Substitutions in a nanobody directed at a Tudor domain protein from Aureimonas altamirensis

The surface covered by the binder consisted mostly of β-strands, together with a few loop residues. It belonged to the hypervirulence associated protein TUDOR domain-containing protein of Aureimonas altamirensis, and the sequence used may represent a single domain. All structures and binding effects described here were predicted by computation, and none was measured.

Target sequence: MYRKGSKVTWTWGNGTAEGRVEEKFTEKVTRKIAGKSITRNADKDNPAYMVVQDDGAKALKSESELSKA

Starting nanobody (VHH) sequence: QVQLVESGGGSVQAGGSLRLSCAASGSVSSISFMGWFRQAPGKEREGVAALDVFLKLKYYADSVKGRFTVSLDNAKNTVYLQMNSLKPEDTALYYCAATRSEDIMDFRYGSGAYWGQGTQVTVSA

This is the structural model for those sequences.
């Protein structure tokens, strides 16, 4: 659904975080981000994405957690 | 255990800017999120901005995106809210909050959070 460079959001109450897709995963993925291990159970129907904000902060998110910006 | 002290509130004309600060002290090493909430008269308290302390991910209410920026100085355990292009609708009591919960969704309502006493922001037309 999303390609590298796509602008996406994920929710926080009545607000969101925004970022751009950096990488897509279609299998279970674990990444160490700022010293924490974060896992998503990705597959071809619900892939996972590494998403980056303008200052370099990264999140690993499933497609189901994301919306188009 | 965690004390939050806000500063920087005040009165400003529409289009102006203010910078809020919130210094955290006490047992701060396991705080997961810090952020800003606001409550206008007759309205429910709402989230304004939040920052994941470890991942540095930033969250904003849709009404403030592009105008407000949240940031953190880890060395001082201080979170800031830079508020630009202020509107009368931004008039509210602004609260700093912090939580040890690792789920941002717990933080959106302030459940289990530590709270400051609030700082008033008033924006005149």
């Amino acid at each position: 659904m999303y390609r590298k460079g796509s602008k996406v959001t994920w929710t926080w109450g009545n607000g969101t975080a925004e970022g751009r897709v950096e990488e897509k995963f279609t299998e279970k993925v674990t990444r160490k981000i700022a010293g924490k291990s974060i896992t998503r159970n990705a597959d071809k129907d619900n892939p996972a994405y590494m998403v980056v904000q303008d200052d370099g902060a990264k999140a690993l998110k499933s497609e189901s957690e994301l919306s188009k910006a | 255990q965690v004390q939050l002290v806000e500063s920087g509130g005040g009165s400003v004309q529409a289009g102006g800017s203010l910078r809020l600060s919130c210094a955290a002290s006490g047992s701060v090493s396991s705080i997961s999120f810090m952020g800003w909430f606001r409550q206008a008269p007759g309205k429910e308290r709402e989230g304004v901005a939040a920052l994941d302390v470890f991942l540095k991910l930033k969250y904003y209410a849709d009404s403030v995106k592009g105008r407000f920026t949240v940031s953190l100085d880890n060395a001082k355990n201080t979170v800031y809210l830079q508020m630009n292009s202020l509107k009368p609708e931004d008039t509210a009591l602004y609260y700093c909050a912090a939580t040890r919960s690792e789920d941002i969704m717990d933080f959106r309502y302030g459940s289990g959070a530590y709270w400051g006493q609030g700082t008033q922001v008033t924006v005149s037309a």

Numbering runs sequentially along each chain and follows no antibody scheme. Each round was made on, and compared with, the best design so far, called the reference. The first reference was the starting nanobody, which could not be placed reliably on the target.

Round 1 changed Leu55 to Glu and Tyr59 to Asn, both in the binder's CDR2, and was disfavored by the calculation. The binding mode remained uncertain, so no contacts could explain the result. The starting design was retained.

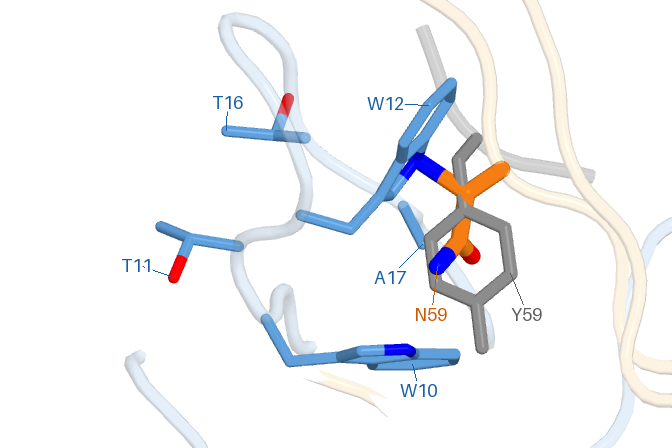
Tyr59 to Asn near target Trp10, Trp12 and Ala17, with the old side chain gray, the new one orange and target residues blue, as in all close-ups. Here and below, any dashes link polar atoms that lie close in one sampled model; some don't hold up in repeat predictions, and the text doesn't count them.

In round 2, Ala50 to Pro in CDR2 was predicted to improve binding. A defined binding mode emerged, with Pro50 resting against target Trp12. Proline restricts the backbone and offers a nonpolar ring to the indole of tryptophan, and either property may have helped. This variant became the reference.

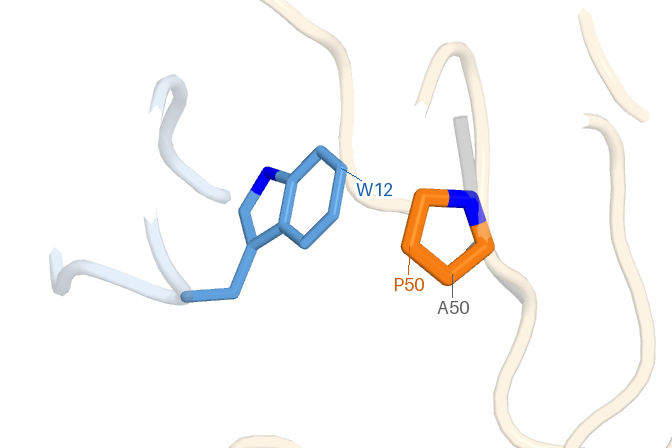
Ala50 to Pro beside target Trp12.

Round 3 combined Phe54 to Arg in CDR2 with Arg108 to Trp in CDR3 and was predicted to impair binding. Phe54 had lain against target Lys36, and Arg108 against target Trp12, but the variant had no dependable placement. It may have suffered from a positive charge beside the lysine, or from losing the favorable pairing of a cation with an aromatic ring. Neither change was kept.

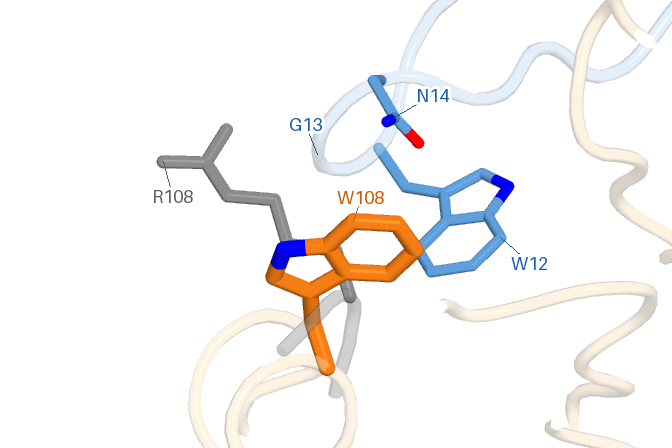
Arg108 to Trp near target Trp12, Gly13 and Asn14.

Round 4 tested Lys56 to Arg in CDR2, which was predicted to be tolerated, with essentially no change in binding. Both side chains only grazed target Gln53, Asp55 and Ala57, as might be expected of similarly charged residues at the edge of an interface. The reference kept Lys56.

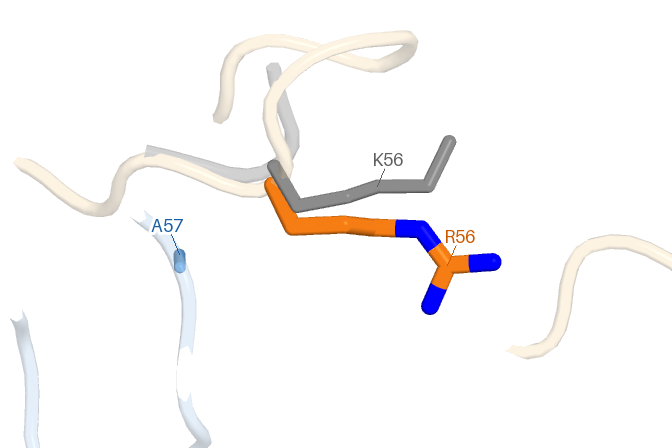
Lys56 to Arg beside target Ala57.

In round 5, Lys56 to Arg was paired with Leu57 to Met in CDR2, and the variant was less likely to bind, by the model. Leu57 had sat against target Gln53, Ala57 and Ala59, whereas the variant could not be positioned with confidence. Since Arg56 alone had been neutral, the flexible methionine was the likelier cause, perhaps fitting this patch less well than branched leucine. The pair was discarded.

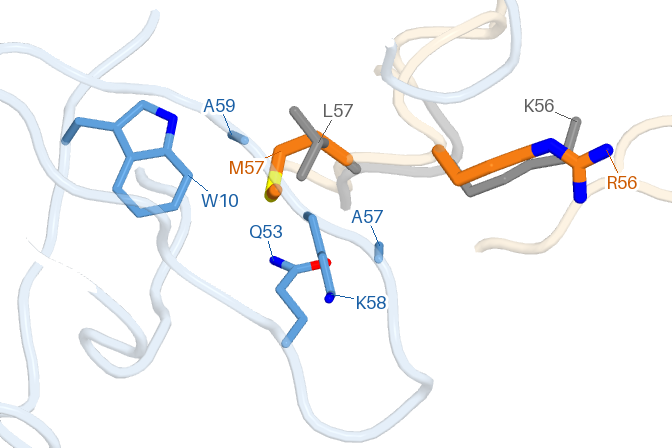
Leu57 to Met and Lys56 to Arg near target Gln53, Ala57, Lys58 and Ala59.

Round 6 changed Tyr59 to Arg and was strongly disfavored by the calculation. The tyrosine had nestled against target Trp10, Trp12 and Ala17, and without it the binding mode became uncertain. A flexible, charged chain was probably a poor replacement for a flat ring on this largely nonpolar surface. Tyr59 stayed.

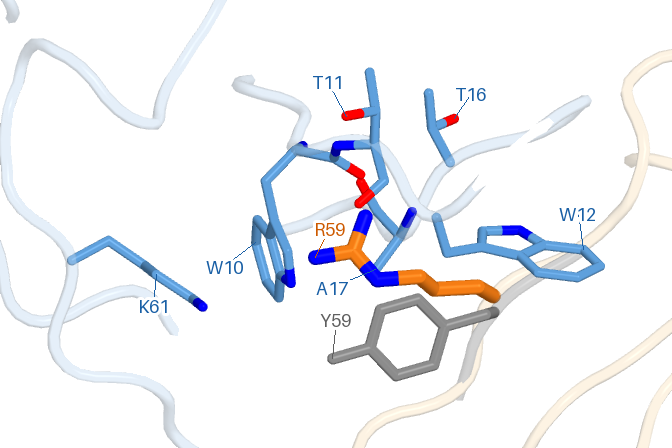
Tyr59 to Arg, laid onto the earlier design's pose, near target Trp10, Trp12 and Ala17.

Round 7 joined Tyr59 to Gln with Glu102 to Leu in CDR3 and was predicted to diminish binding greatly. Again no reliable complex was obtained. Glu102 had made no consistent target contact in this reference, which pointed toward the loss of the tyrosine ring, although the two effects were not separated. Both changes were dropped.

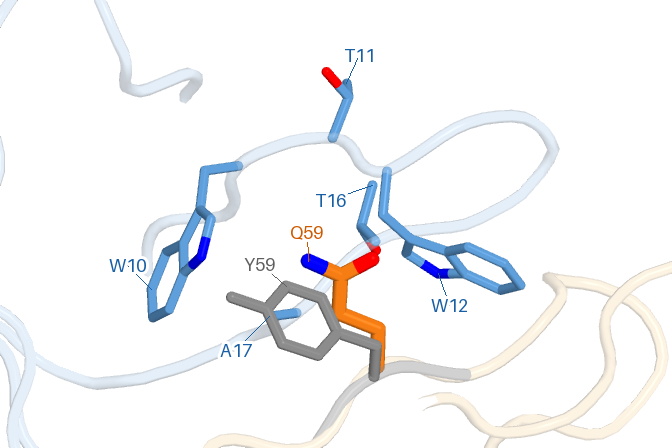
Tyr59 to Gln, laid onto the earlier design's pose, near target Trp10, Trp12 and Ala17.

In round 8, Phe54 to Ile in CDR2 together with Ile104 to Val in CDR3 was predicted to boost binding substantially. Ile54 only brushed target Ala34 and Lys36, where phenylalanine had rested on Lys36, and Val104 maintained the contact with target Trp12. Smaller side chains may have let the loops settle better, but the contacts did not account for so large a gain, and neither substitution could be credited alone. Both entered the reference.

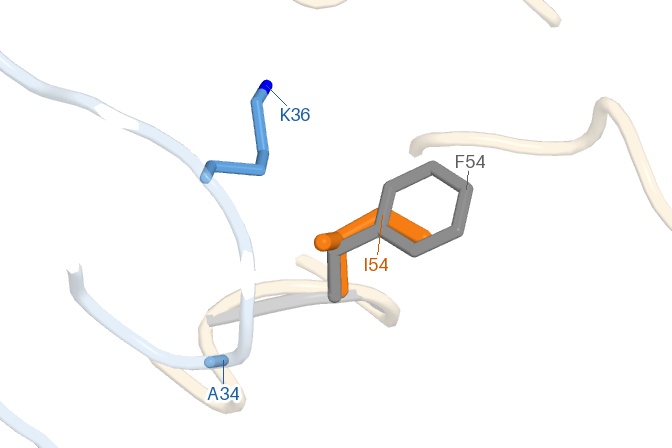
Phe54 to Ile near target Ala34 and Lys36.

Round 9 changed Arg108 to Phe, which was predicted to impair binding. The phenylalanine preserved contact with target Trp12 and Gly13 and reached Asn14, while binder Met105 also came against Gly13. Touching more of the target was therefore not enough. Arginine's flat, charged end may suit the tryptophan better than a neutral ring does, and Arg108 was retained.

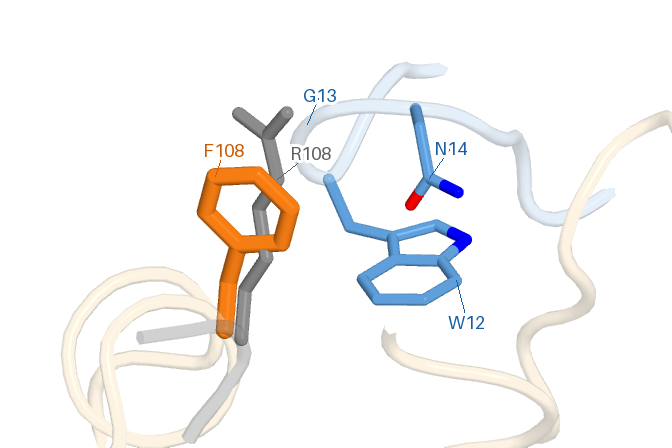
Arg108 to Phe near target Trp12, Gly13 and Asn14.

Round 10 tested Glu102 to Leu alone, and it was predicted to be highly damaging. In the current reference, Glu102 formed a salt bridge with target Lys36, which uncharged leucine could not replace. Binder Leu57 also lost contact with target Lys58, and the main-chain hydrogen bond between binder Asp62 and target Asn14 disappeared. The charge pair may thus have steadied the wider interface. The reference was unchanged.

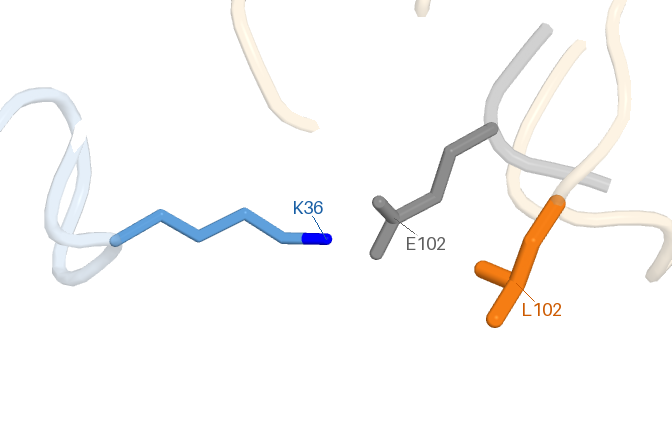
Glu102 to Leu near target Lys36.

In round 11, Lys56 to Arg with Met105 to Glu in CDR3 made the nanobody much less likely to bind, by the model. Position 56 remained peripheral. Glu105 lay against target Trp12, as methionine had, and added a hydrogen bond to the backbone of target Gly13. Other contacts shifted: binder Val104 gained a backbone hydrogen bond to Trp12, whereas framework Tyr60 lost one. A carboxylate may be unwelcome beside the indole, and the variant was set aside.

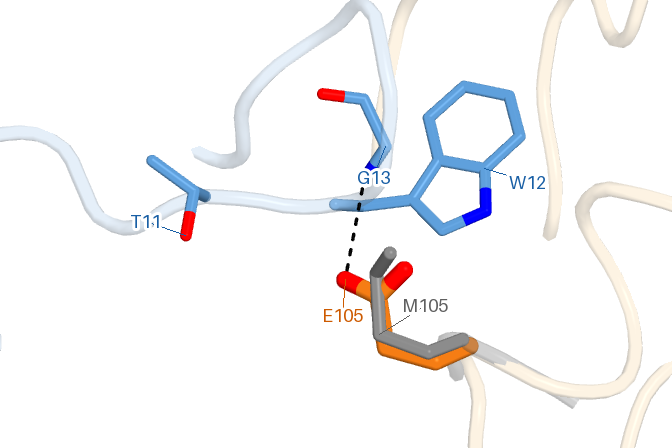
Met105 to Glu near target Thr11, Trp12 and Gly13.

Round 12 combined Pro50 to Ala with Arg108 to Lys and was heavily disfavored by the calculation. Ala50 still met target Trp12, but Lys108 held neither Trp12 nor Gly13. Backbone hydrogen bonds from binder Tyr60 to Trp12 and from binder Asp62 to target Asn14 were also lost. Positive charge alone seemed insufficient at position 108, although removing the proline may have contributed as well. Neither change was adopted.

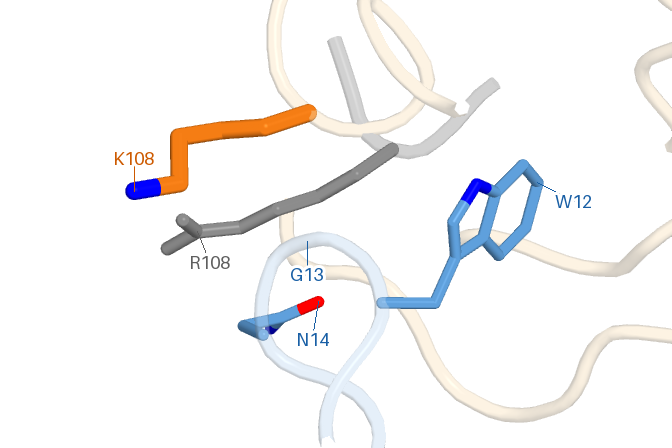
Arg108 to Lys near target Trp12, Gly13 and Asn14.

In round 13, Ile54 to Met and Leu55 to Phe, both in CDR2, were predicted to be advantageous. Met54 made fuller contact with target Lys36 than isoleucine had. Phe55 kept leucine's contacts with target Ile33 and Lys36 and extended to Ala34 and Ile38. Elsewhere, binder Met105 gained target Gly13 and binder Leu57 lost target Trp10. The pair plausibly covered the isoleucines and the hydrocarbon stem of the lysine more completely, and it was carried into the reference.

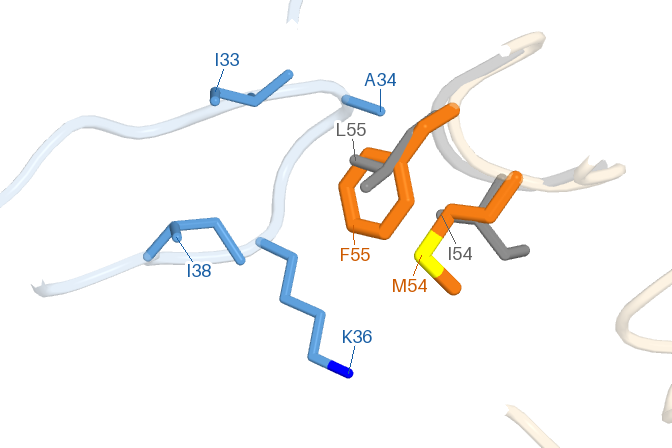
Leu55 to Phe and Ile54 to Met near target Ile33, Ala34, Lys36 and Ile38.

Round 14 changed Phe33 to Ile in CDR1 and Lys56 to Arg, and was predicted to impair binding severely. Binder position 33 had no lasting target contact in either form, and position 56 stayed marginal. Nevertheless, framework Gly47 lost its backbone hydrogen bond to target Asn14, and binder Met105 left target Gly13. Phe33 may support the binding loops indirectly, although it was not tested alone. The reference stood.

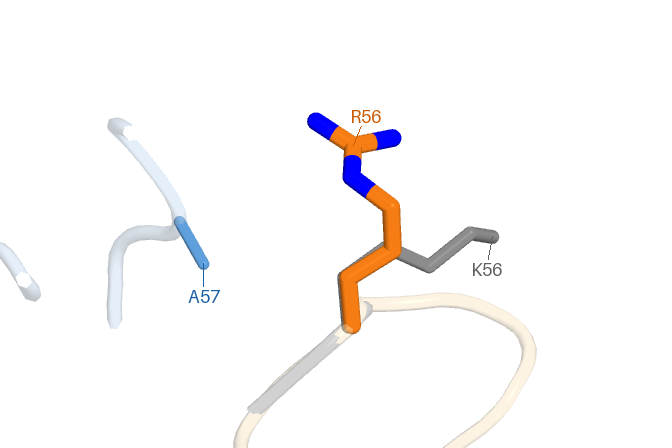
Lys56 to Arg beside target Ala57.

Round 15 paired Tyr59 to Arg with Val104 to Ile and was predicted to diminish binding sharply. Tyr59 had by then added a hydrogen bond with target Trp10 to its nonpolar contacts, and Val104 had adjoined target Trp12. The variant had no well-defined placement, echoing round 6, so the separate effect of Ile104 could not be judged. Both changes were rejected.

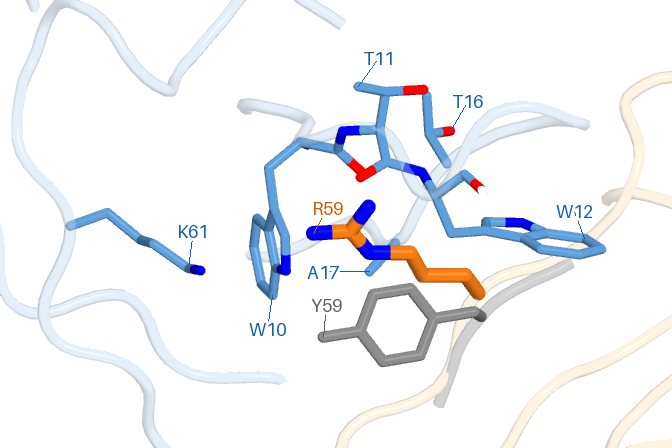
Tyr59 to Arg, laid onto the earlier design's pose, near target Trp10, Trp12 and Ala17.

In round 16, Phe55 to Tyr with Leu57 to Ile was predicted to be very damaging. Tyr55 retained target Ile33 and Ala34 but lost Lys36 and Ile38, possibly because its hydroxyl was hard to accommodate there. Ile57 kept leucine's partners and added target Trp10, while the links from binder Gly47 to target Asn14 and from binder Met105 to target Gly13 were lost. Either substitution could have been responsible, and neither was kept.

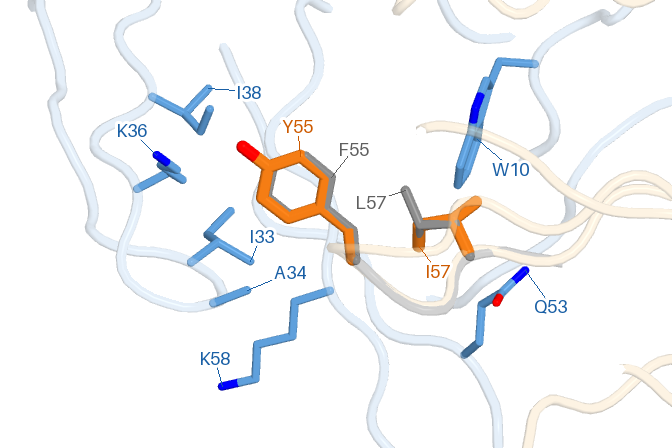
Leu57 to Ile and Phe55 to Tyr near target Trp10, Ile33, Lys36, Ile38 and Gln53.

Round 17 combined Ser32 to Asp in CDR1 with Met105 to Glu, and the calculation strongly disfavored it. Position 32 made no persistent contact before or after. Glu105 gave up methionine's contacts with target Trp12 and Gly13, and binder Tyr60 lost its backbone hydrogen bond to Trp12. As in round 11, a charge at position 105 appeared unsuitable, though it was not isolated. The reference was retained.

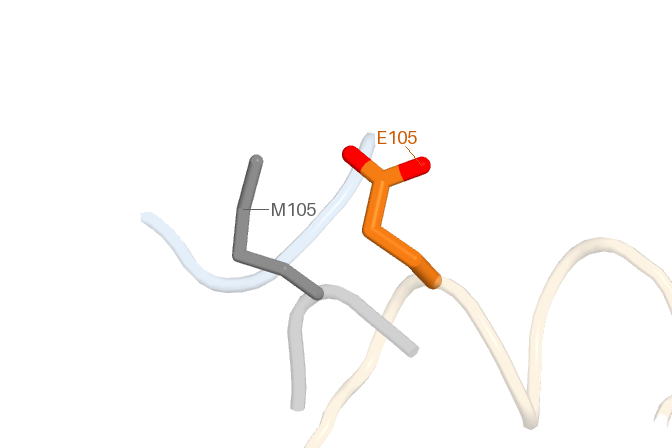
Met105 to Glu, with the old binder laid onto the new pose and no target residue close enough to be drawn.

In round 18, Tyr59 to Phe and Met105 to Phe gave a variant far less likely to bind, by the model. Phe59 touched more of the target, adding Thr11, Gly15 and Thr16, but lacked the hydrogen bond to Trp10, and Phe105 no longer engaged the target. Framework Tyr60, Asp62 and Lys65 lost hydrogen bonds to target Trp12, Asn14 and Thr16, respectively. New contacts, including a salt bridge from binder Lys65 to target Glu18, apparently did not compensate, and the pair was dropped.

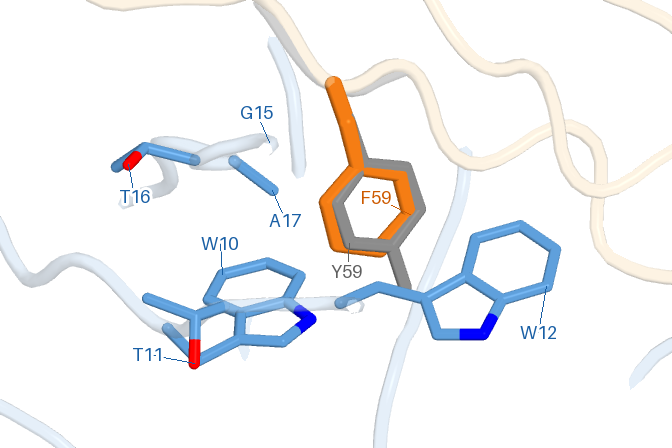
Tyr59 to Phe near target Trp10, Trp12, Thr16 and Ala17.

Round 19 changed Pro50 to Ala and Leu57 to Trp and was predicted to reduce binding greatly. Pro50 had bordered target Trp12, and Leu57 had covered target Gln53, Ala57, Lys58 and Ala59, but the variant's placement was unreliable. Loss of the proline, crowding by the bulky indole, or both may explain this. The reference was unchanged.

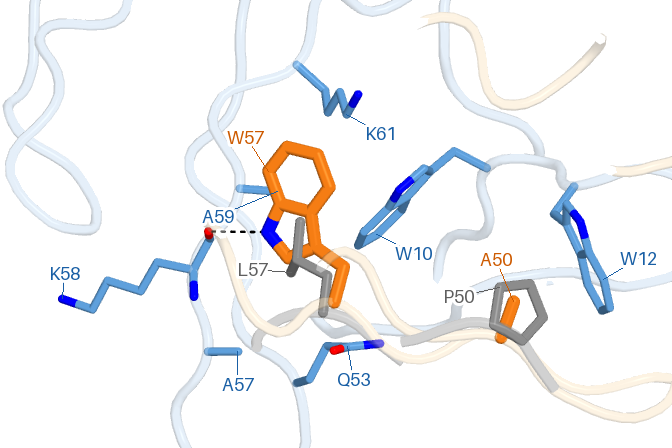
Leu57 to Trp and Pro50 to Ala near target Trp12, Gln53, Ala57 and Ala59.

The best design overall was that of round 13, which differed from the start by Ala50 to Pro, Phe54 to Met, Leu55 to Phe and Ile104 to Val. It was predicted to bind far better than the starting nanobody, and its interface was modelled with confidence.

Final nanobody sequence: QVQLVESGGGSVQAGGSLRLSCAASGSVSSISFMGWFRQAPGKEREGVAPLDVMFKLKYYADSVKGRFTVSLDNAKNTVYLQMNSLKPEDTALYYCAATRSEDVMDFRYGSGAYWGQGTQVTVSA

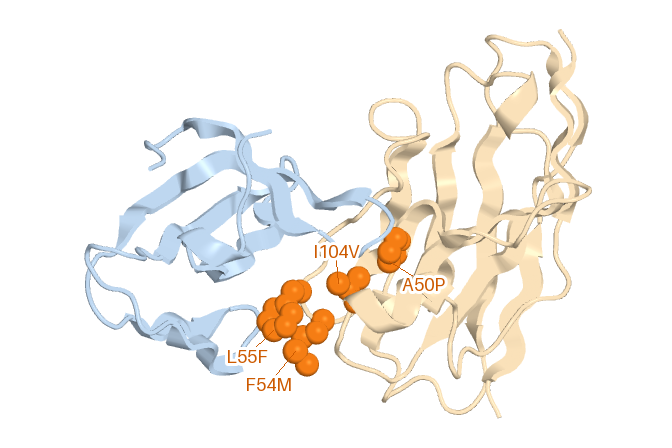
The whole final complex, with the target pale blue, the binder pale orange and side chains that differ from the start shown as orange spheres.

The predictions favored a binder that surrounded target Trp12 with proline at position 50, tyrosine at 59, valine at 104, methionine at 105 and arginine at 108, with the tyrosine also hydrogen bonding to target Trp10. On the target patch of Ile33, Ala34, Lys36 and Ile38, they favored nonpolar Met54 and Phe55, with Glu102 retained as a possible charge partner for Lys36. Binder Leu57 covered the target strand around Ala57, and binder Lys58 hydrogen bonded to target Gln53 and formed a salt bridge with target Asp55. Framework Gly47, Tyr60, Asp62 and Lys65 supplied hydrogen bonds to target Trp12, Asn14 and Thr16, and their loss repeatedly accompanied poorer predictions.

The clearest changes to avoid, each tested alone, were arginine at binder position 59, leucine at 102 and phenylalanine at 108. Evidence from paired substitutions also argued against any other tested replacement of Tyr59, reversal of Pro50, exchange of Leu57 or Met105, and polar groups at position 55. Overall, the calculations favored well-fitted nonpolar side chains with these polar links intact, and additional contacts alone did not ensure better predicted binding.